An antibody Fv against a frataxin-like protein from Holospora

The surface covered by this antibody ran along the N-terminal helix of the target, a frataxin-like protein from Holospora, and spread onto a neighbouring strand and the C-terminal segment. It mixed acidic side chains with nonpolar patches. All structures and binding outcomes described here were computed, and none was measured.

The target sequence, possibly one domain of the protein: MFAEFAQILLDEIFSRIHAFESILSWDINERSGVLEVKIPAVPSVYLIHQHNTLEQIWLSSPLSGGWHFTFDASSNTWYDTRKKYPFFLMLFSEFKPHIPKSLWIDSLLKEHKVSV

The starting Fv: VH: QVQLQQSDAELVKPGASVKISCKASGYIFTVSLMHWAKQKPEQGLEWIGYIQAEYNVIKYNEKFKGKATLTADKSSSTAYMQLNSLTSEDSAVYFCKRFRYFHWGQGTTLTVSS VL: DIQMTQSPASLSVSVGETVTITCRASENIDDNLAWYQQKQGKSPQLLVYAASNLRDGVPSRFSGSGSGTQYSLKINSLQSEDFGSYYCQHSKKSPWTFGGGTRLEIK

Predicted complex (target, then binder):
């Protein structure tokens, strides 16, 4: 079901980046269906939220603008609606310049696959 | 499929320590938060804290600082909770849990008896 | 710390009745609230997450509602398998406290 998969996705993102609040002074706020990430060097916020009616994850990126992602059952992952760009690859390609290389570990950057 | 398998029930004496384990499978253990909770029949559920093993991010409920110590072994995908200086008030069922909502372990019963 | 006040503490009802359990938070929790059902000797099971989202496989007679500081779990047309204990929990900020629980008993 979309809503459960979307919540698991948001929890996974939070779990991966939560350390950066204390380590890198990121400001991470979450509420039902919404994850907001403020990176100190970035002038605005990343906003990630679920859109229940369209069954999509919407991203507002201060760097690349708006993205809409759908769940692809064949790959068990989230993809952008037009270009099939994987969600975690897109998101973490924008986060990576703000994370010191000593903190780049494989499990941080690994694509999210839904696990139930 | 996600599974959280906890260690067996413990019967221990006051003043001792115990270490409860929670072995995870079916997801990327090291970057996911593992939560712990305590349940006594008369007092319901209490949140103890969480650990994220990869960066050793640990948060405790202030009530449990000094009582509980959370650790993890990345290679075995196992989270641990050590409870120190046990008293009868520590007799409870203890649960591990993935994320804030989903996937609970089966529980580990701790009995502290003189 | 955010305190969760759950009521009632216990309730004796008959099959077919409608039950409402409430949780009040001492400050706004922005829908970061879960409802759990727990049967005797078992782990808690998620019913509702994010205040109003019913977990897959939970019967539609269960519903969560509320916002801000006031939240409710409603059980329409209670079934015999619905007896047990119910807990709310917020996840707004540490510590992620539970409500005191509601024991739902068959009359």
């Amino acid at each position: 079901m979309f809503a459960e998969f979307a919540q698991i996705l948001l929890d996974e993102i939070f779990s991966r980046i939560h350390a950066f609040e204390s380590i890198l002074s990121w400001d991470i706020n979450e509420r039902s269906g919404v994850l907001e990430v403020k990176i100190p060097a970035v002038p605005s916020v990343y906003l990630i939220h679920q859109h229940n009616t369209l069954e999509q994850i919407w991203l507002s990126s201060p760097l690349s603008g708006g993205w809409h992602f759908t769940f692809d059952a064949s790959s068990n992952t989230w993809y952008d609606t037009r270009k099939k760009y994987p969600f975690f690859l897109m998101l973490f390609s924008e986060f990576k310049p703000h994370i010191p290389k000593s903190l780049w570990i494989d499990s941080l950057l690994k694509e999210h696959k839904v696990s139930v | 499929q996600v599974q959280l398998q906890q260690s067996d029930a413990e019967l221990v004496k006051p003043g001792a320590s115990v270490k409860i384990s929670c072995k995870a499978s079916g997801y990327i253990f090291t970057v996911s938060l593992m939560h712990w909770a305590k349940q006594k029949p008369e007092q319901g559920l209490e949140w103890i804290g969480y650990i994220q093993a990869e960066y050793n991010v640990i948060k405790y409920n202030e009530k449990f600082k000094g009582k509980a110590t959370l650790t993890a072994d990345k290679s075995s995908s196992t989270a641990y909770m050590q409870l120190n200086s046990l008293t009868s008030e520590d007799s409870a069922v203890y649960f591990c849990k993935r994320f804030r909502y989903f996937h609970w372990g089966q529980g580990t019963t701790l009995t502290v008896s003189s | 710390d955010i305190q969760m006040t759950q009521s009632p503490a216990s309730l004796s009802v008959s099959v077919g009745e409608t039950v409402t359990i409430t949780c009040r938070a001492s400050e706004n929790i922005d829908d970061n609230l879960a409802w759990y059902q727990q049967k005797q000797g078992k782990s808690p099971q998620l019913l509702v997450y994010a205040a109003s989202n019913l977990r897959d496989g939970v019967p539609s007679r269960f519903s969560g509602s509320g916002s801000g500081t006031q939240y409710s779990l409603k059980i329409n047309s209670l079934q015999s398998e619905d007896f047990g204990s119910y807990y709310c929990q917020h996840s707004k900020k540490s510590p992620w406290t539970f409500g005191g629980g509601t024991r739902l008993e068959i009359k």

Residues are numbered sequentially along each chain rather than by an antibody scheme. Each round tested one mutation against the working design, the best obtained up to that point.

In the first round, heavy-chain Ser32Pro in CDR-H1 was predicted to bind worse. Both serine and proline only grazed target Glu12 and Ser15. Despite small gains elsewhere, the salt bridge from heavy-chain Arg98 to target Glu12 disappeared, as did the hydrogen bond from heavy-chain Thr30 to target Ser107. Proline may have constrained the loop at its neighbours' expense. Serine was retained.

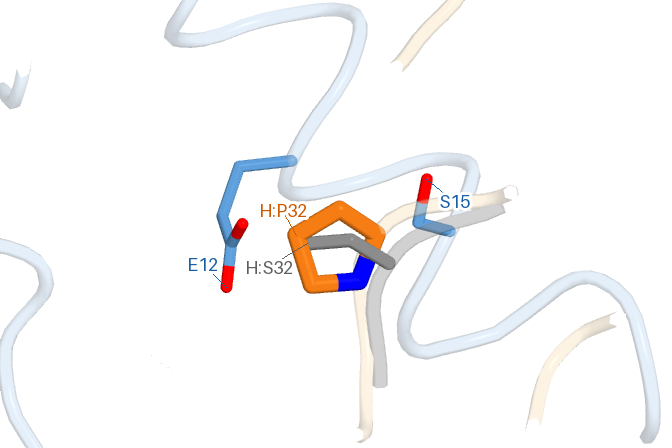
Heavy-chain Ser32Pro beside target Glu12 and Ser15, with the old side chain gray, the new one orange and target residues blue. These views use one predicted model apiece and draw its polar contacts as dashes; a bond that most other predictions lack is treated as absent in the text.

Light-chain Leu54Lys, in CDR-L2, left predicted binding essentially unchanged. Neither residue made steady contact with the target, so the added charge had no evident partner. The mutation was not kept.

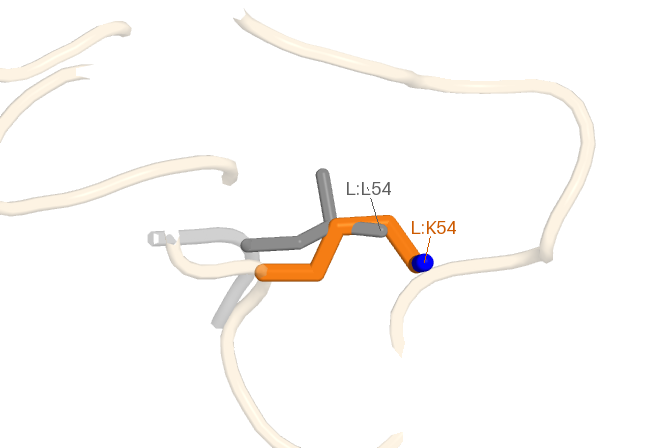
Light-chain Leu54Lys, with no target residue near enough to draw.

With light-chain Trp96Ile, in CDR-L3, predicted binding was improved. Neither side chain touched the target consistently. Elsewhere, light-chain Arg55 gained a salt bridge to target Glu4, while heavy-chain Thr30 lost its hydrogen bond to target Ser107. Any benefit was presumably indirect, and the contacts did not reveal its origin. The mutation entered the working design.

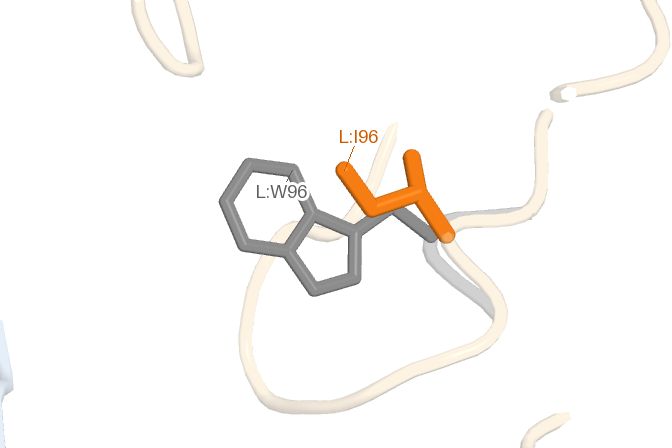
Light-chain Trp96Ile, with no target residue in drawing range.

Heavy-chain Leu33Ile, in CDR-H1, was predicted to stabilize the complex. Leucine had packed against target Phe14 and Ser15. Isoleucine kept both contacts, reached target His18 and added a hydrogen bond from its backbone to target Ser15. Branching closer to the backbone may have given a snugger fit against the helix. This mutation was carried forward too.

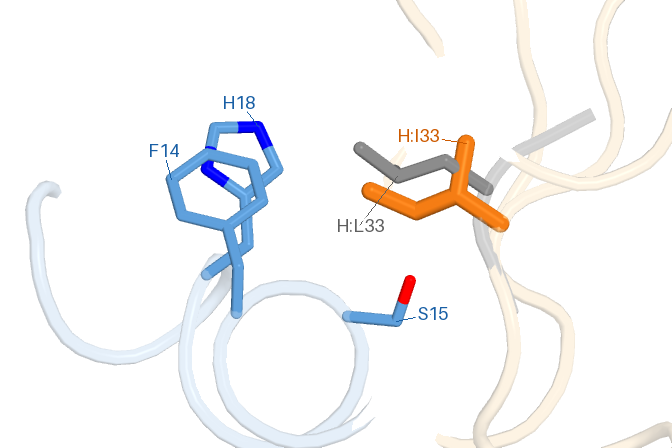
Heavy-chain Leu33Ile with target Phe14, Ser15 and His18.

Heavy-chain Gln52Tyr, in CDR-H2, was predicted to be deleterious. Glutamine had hydrogen-bonded to the backbone of target Ser15. Tyrosine bonded instead to the backbone of target Arg16 and packed against that residue and target Ala19. Nearby binder residues gained nonpolar contacts, but heavy-chain Ser32 lost a hydrogen bond to target Glu12. The extra packing apparently did not repay the disturbed polar contacts, and glutamine stayed.

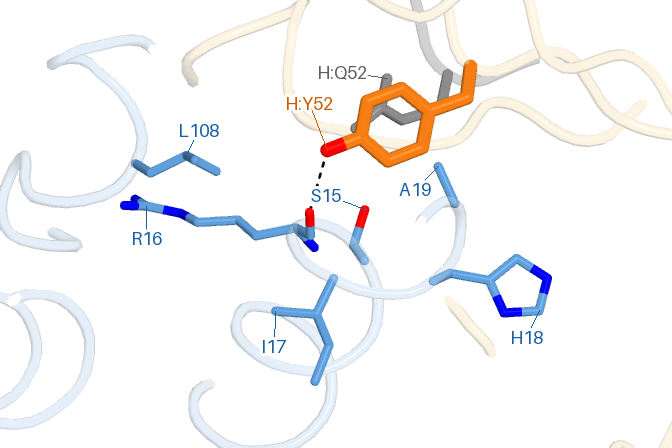
Heavy-chain Gln52Tyr with target Ser15 through Ala19 and Leu108.

The next round tested light-chain Tyr49Arg, in the framework, and predicted binding was reduced. Tyrosine had rested on target Ala3 and Gln7 and hydrogen-bonded to the backbone of target Ala3 and Glu4. Arginine kept the bond to Ala3 and both packed against and bonded to Gln7, but lost the Ala3 packing and the Glu4 bond. A flat ring probably suited the start of the helix better than a flexible cation. The mutation was discarded.

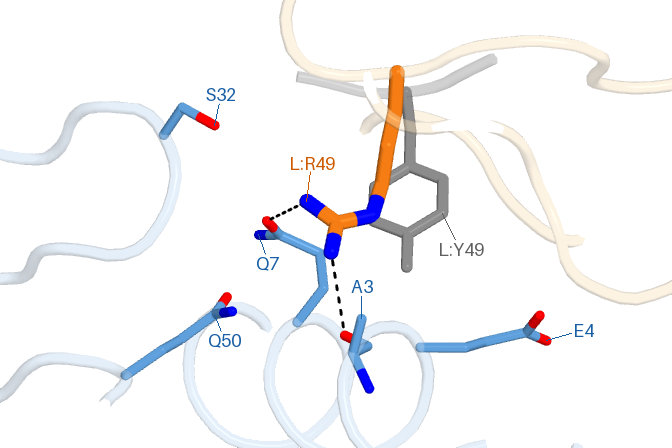
Light-chain Tyr49Arg with target Ala3, Glu4, Gln7, Ser32 and Gln50.

Heavy-chain Ile33Pro was predicted to be roughly neutral. Of isoleucine's contacts with target Phe14, Ser15 and His18, proline retained only the packing on Ser15, and hydrogen bonds from heavy-chain Ser32 and Gln52 also vanished. However, heavy-chain Phe99 shifted from target Glu12 to Phe14, and heavy-chain Tyr55 reached target Ile23. These gains may have compensated, which suggested that isoleucine's additional contacts were replaceable. Isoleucine remained in the working design.

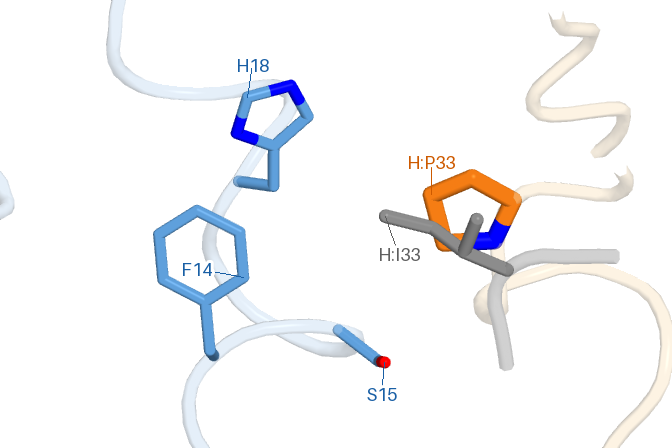
Heavy-chain Ile33Pro with target Phe14, Ser15 and His18.

Heavy-chain Phe102Glu, in CDR-H3, was predicted to bind much worse. Phenylalanine had covered target Glu4, Gln7 and Ile8, which lie together on one face of the helix, whereas glutamate made only glancing contact with Ile8. The mutation removed a broad nonpolar surface and placed a negative charge near an acidic region, and both probably contributed. It was rejected.

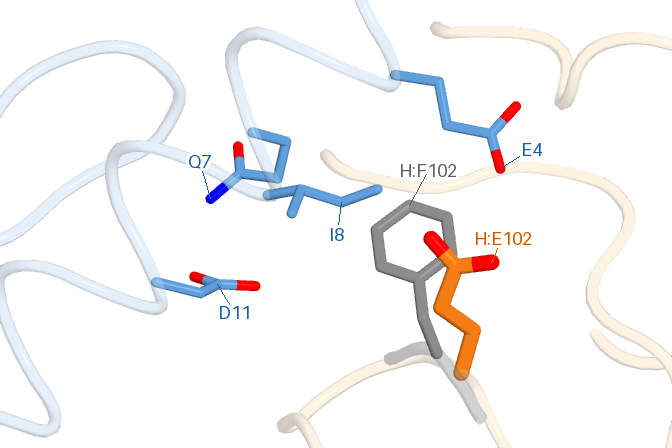
Heavy-chain Phe102Glu with target Glu4, Gln7, Ile8 and Asp11.

Predicted binding was sharply reduced by heavy-chain Tyr55Arg, in CDR-H2. Tyrosine had packed against target Ala19, Phe20 and Leu103, with a hydrogen bond to the Leu103 backbone. The arginine variant could not be placed on the target with confidence, so its contacts were unknown. A charged group was plausibly a poor match for this hydrophobic patch. Tyrosine was kept.

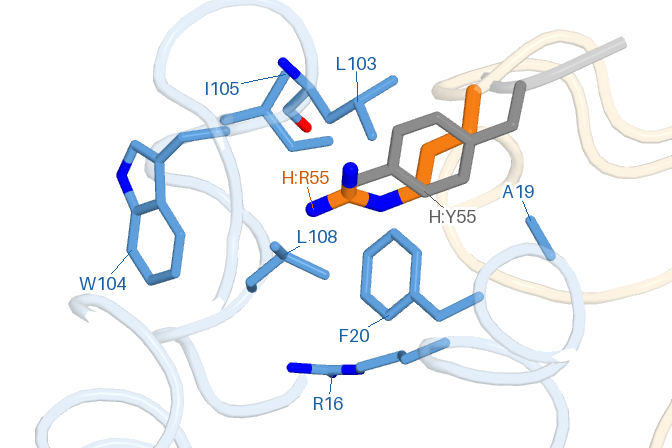
Heavy-chain Tyr55Arg laid onto the earlier design's pose, with target residues including Ala19, Phe20, Leu103 and Ile105.

Heavy-chain Arg100Glu, in CDR-H3, was predicted to destabilize the complex severely. Arginine had formed salt bridges with target Asp11 on the helix and Glu30 on the strand. Glutamate found no steady contact, and the binder's pose shifted, with heavy-chain Gln52 losing its bond to target Ser15 and heavy-chain Phe102 leaving target Gln7. Reversing the charge likely turned attraction into repulsion. The working design stood.

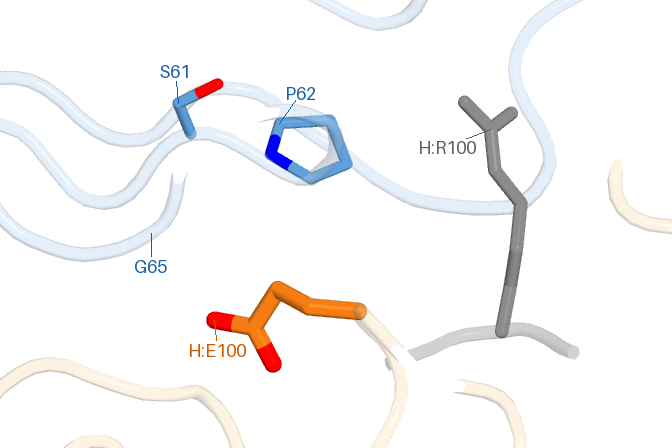
Heavy-chain Arg100Glu, with the old binder laid onto the new pose and target Ser61, Pro62 and Gly65 drawn.

At the same position, heavy-chain Arg100Leu was also predicted to bind far worse. Leucine merely brushed target Asp11 and Glu30, and a new hydrogen bond from light-chain Asn32 to the backbone of target Ser32 did not offset the lost salt bridges. Since leucine is uncharged, repulsion was evidently not required for a large penalty. Arginine was retained.

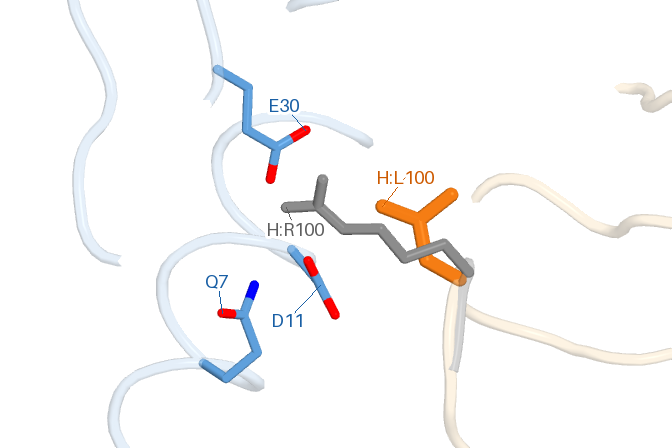
Heavy-chain Arg100Leu with target Gln7, Asp11 and Glu30.

Heavy-chain Arg100Ile was predicted to be deleterious, though less severely. Isoleucine had no lasting target contact in place of the salt bridges, while heavy-chain Phe99 gained packing on target Ile8. The contacts did not clearly explain the milder penalty. All three replacements pointed to a need for positive charge between the two carboxylates, and arginine again stayed.

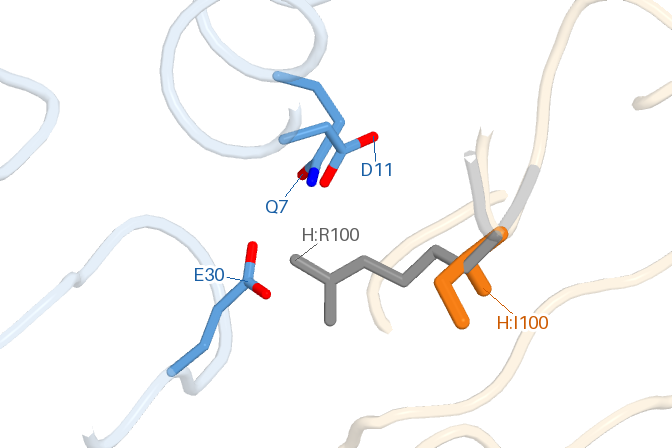
Heavy-chain Arg100Ile with target Gln7, Asp11 and Glu30.

Light-chain Pro95Leu, in CDR-L3, was predicted to be beneficial. Neither residue held a steady contact with the target. Elsewhere, heavy-chain Arg100 added packing on target Asp11, heavy-chain Phe99 moved from target Glu12 to Phe14, and the backbone of heavy-chain Gln1 bonded to target Ser115. Removing proline may have let CDR-L3 and the adjacent CDR-H3 settle differently. The mutation joined the working design.

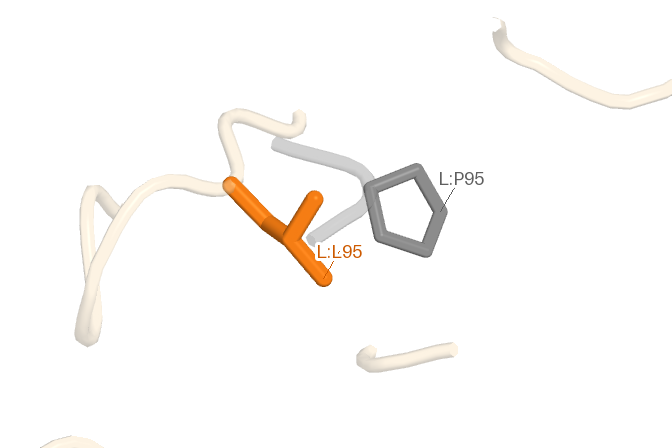
Light-chain Pro95Leu, with the old binder laid onto the new pose and no target residue close enough to show.

For heavy-chain Phe102Asn, predicted binding was reduced. Asparagine kept none of phenylalanine's packing on target Glu4, Gln7 and Ile8. Heavy-chain Tyr101 picked up target Ile8 and Asp11, but several other contacts lapsed. Together with the glutamate variant, this suggested that losing the ring was costly in itself and that negative charge added to the cost. Phenylalanine remained.

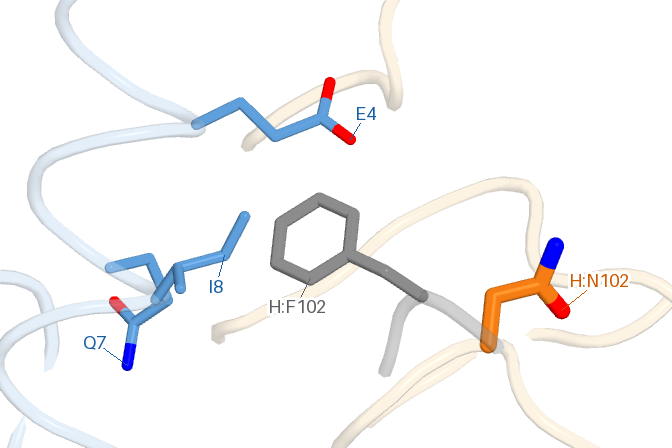
Heavy-chain Phe102Asn with target Glu4, Gln7 and Ile8.

Heavy-chain Val31Ile, in CDR-H1, was predicted to bind about as well as the working design. Isoleucine preserved valine's packing on target Arg16 and extended to target Ser107, and light-chain Asp30 gained a backbone hydrogen bond with target Ser32. The site seemed to tolerate the extra carbon without rewarding it, and the mutation was not adopted.

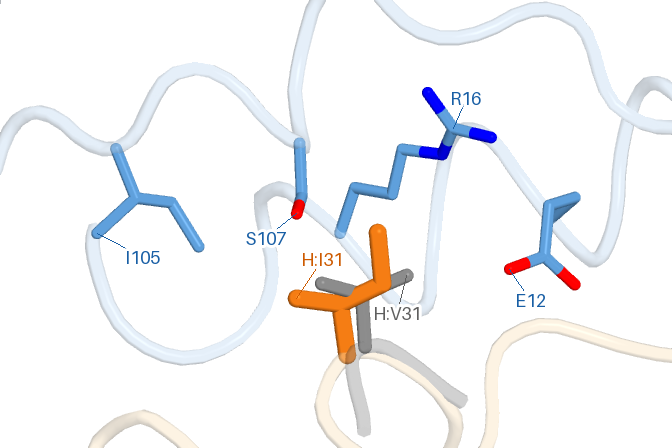
Heavy-chain Val31Ile with target Glu12, Arg16, Ile105 and Ser107.

The best design overall combined heavy-chain Leu33Ile with light-chain Pro95Leu and Trp96Ile. It was predicted to bind far better than the starting Fv, with a confidently modelled interface. Although light-chain positions 95 and 96 had shown no direct contact, their CDR-L3 neighbours now engaged the target. Light-chain Lys93 formed salt bridges with target Glu21 and Asp27, and light-chain Ser94 packed against target Phe14 and His18.

Its sequence: VH: QVQLQQSDAELVKPGASVKISCKASGYIFTVSIMHWAKQKPEQGLEWIGYIQAEYNVIKYNEKFKGKATLTADKSSSTAYMQLNSLTSEDSAVYFCKRFRYFHWGQGTTLTVSS VL: DIQMTQSPASLSVSVGETVTITCRASENIDDNLAWYQQKQGKSPQLLVYAASNLRDGVPSRFSGSGSGTQYSLKINSLQSEDFGSYYCQHSKKSLITFGGGTRLEIK

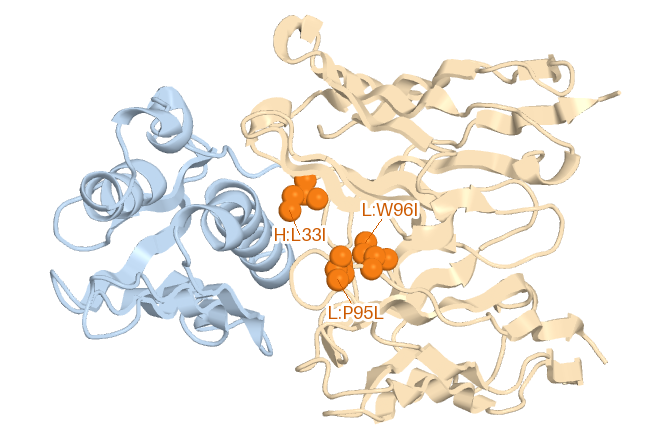
The whole final complex, with the target pale blue, the binder pale orange and side chains differing from the start as orange spheres.

For this target, the predictions favored three main anchors, all on the heavy chain: arginine at position 100 between target Asp11 and Glu30, phenylalanine at 102 across target Glu4, Gln7 and Ile8, and tyrosine at 55 on the patch formed by target Ala19, Phe20 and Leu103. In supporting roles they favored tyrosine at light-chain 49, serine and glutamine at heavy-chain 32 and 52, and a compact nonpolar residue at heavy-chain 33. Leucine and isoleucine at light-chain 95 and 96 appeared to help indirectly. The predictions argued against acidic or aliphatic replacements for the anchoring arginine, charged or small polar residues in place of the tested interface rings, proline at heavy-chain 32 and a bulky ring at heavy-chain 52.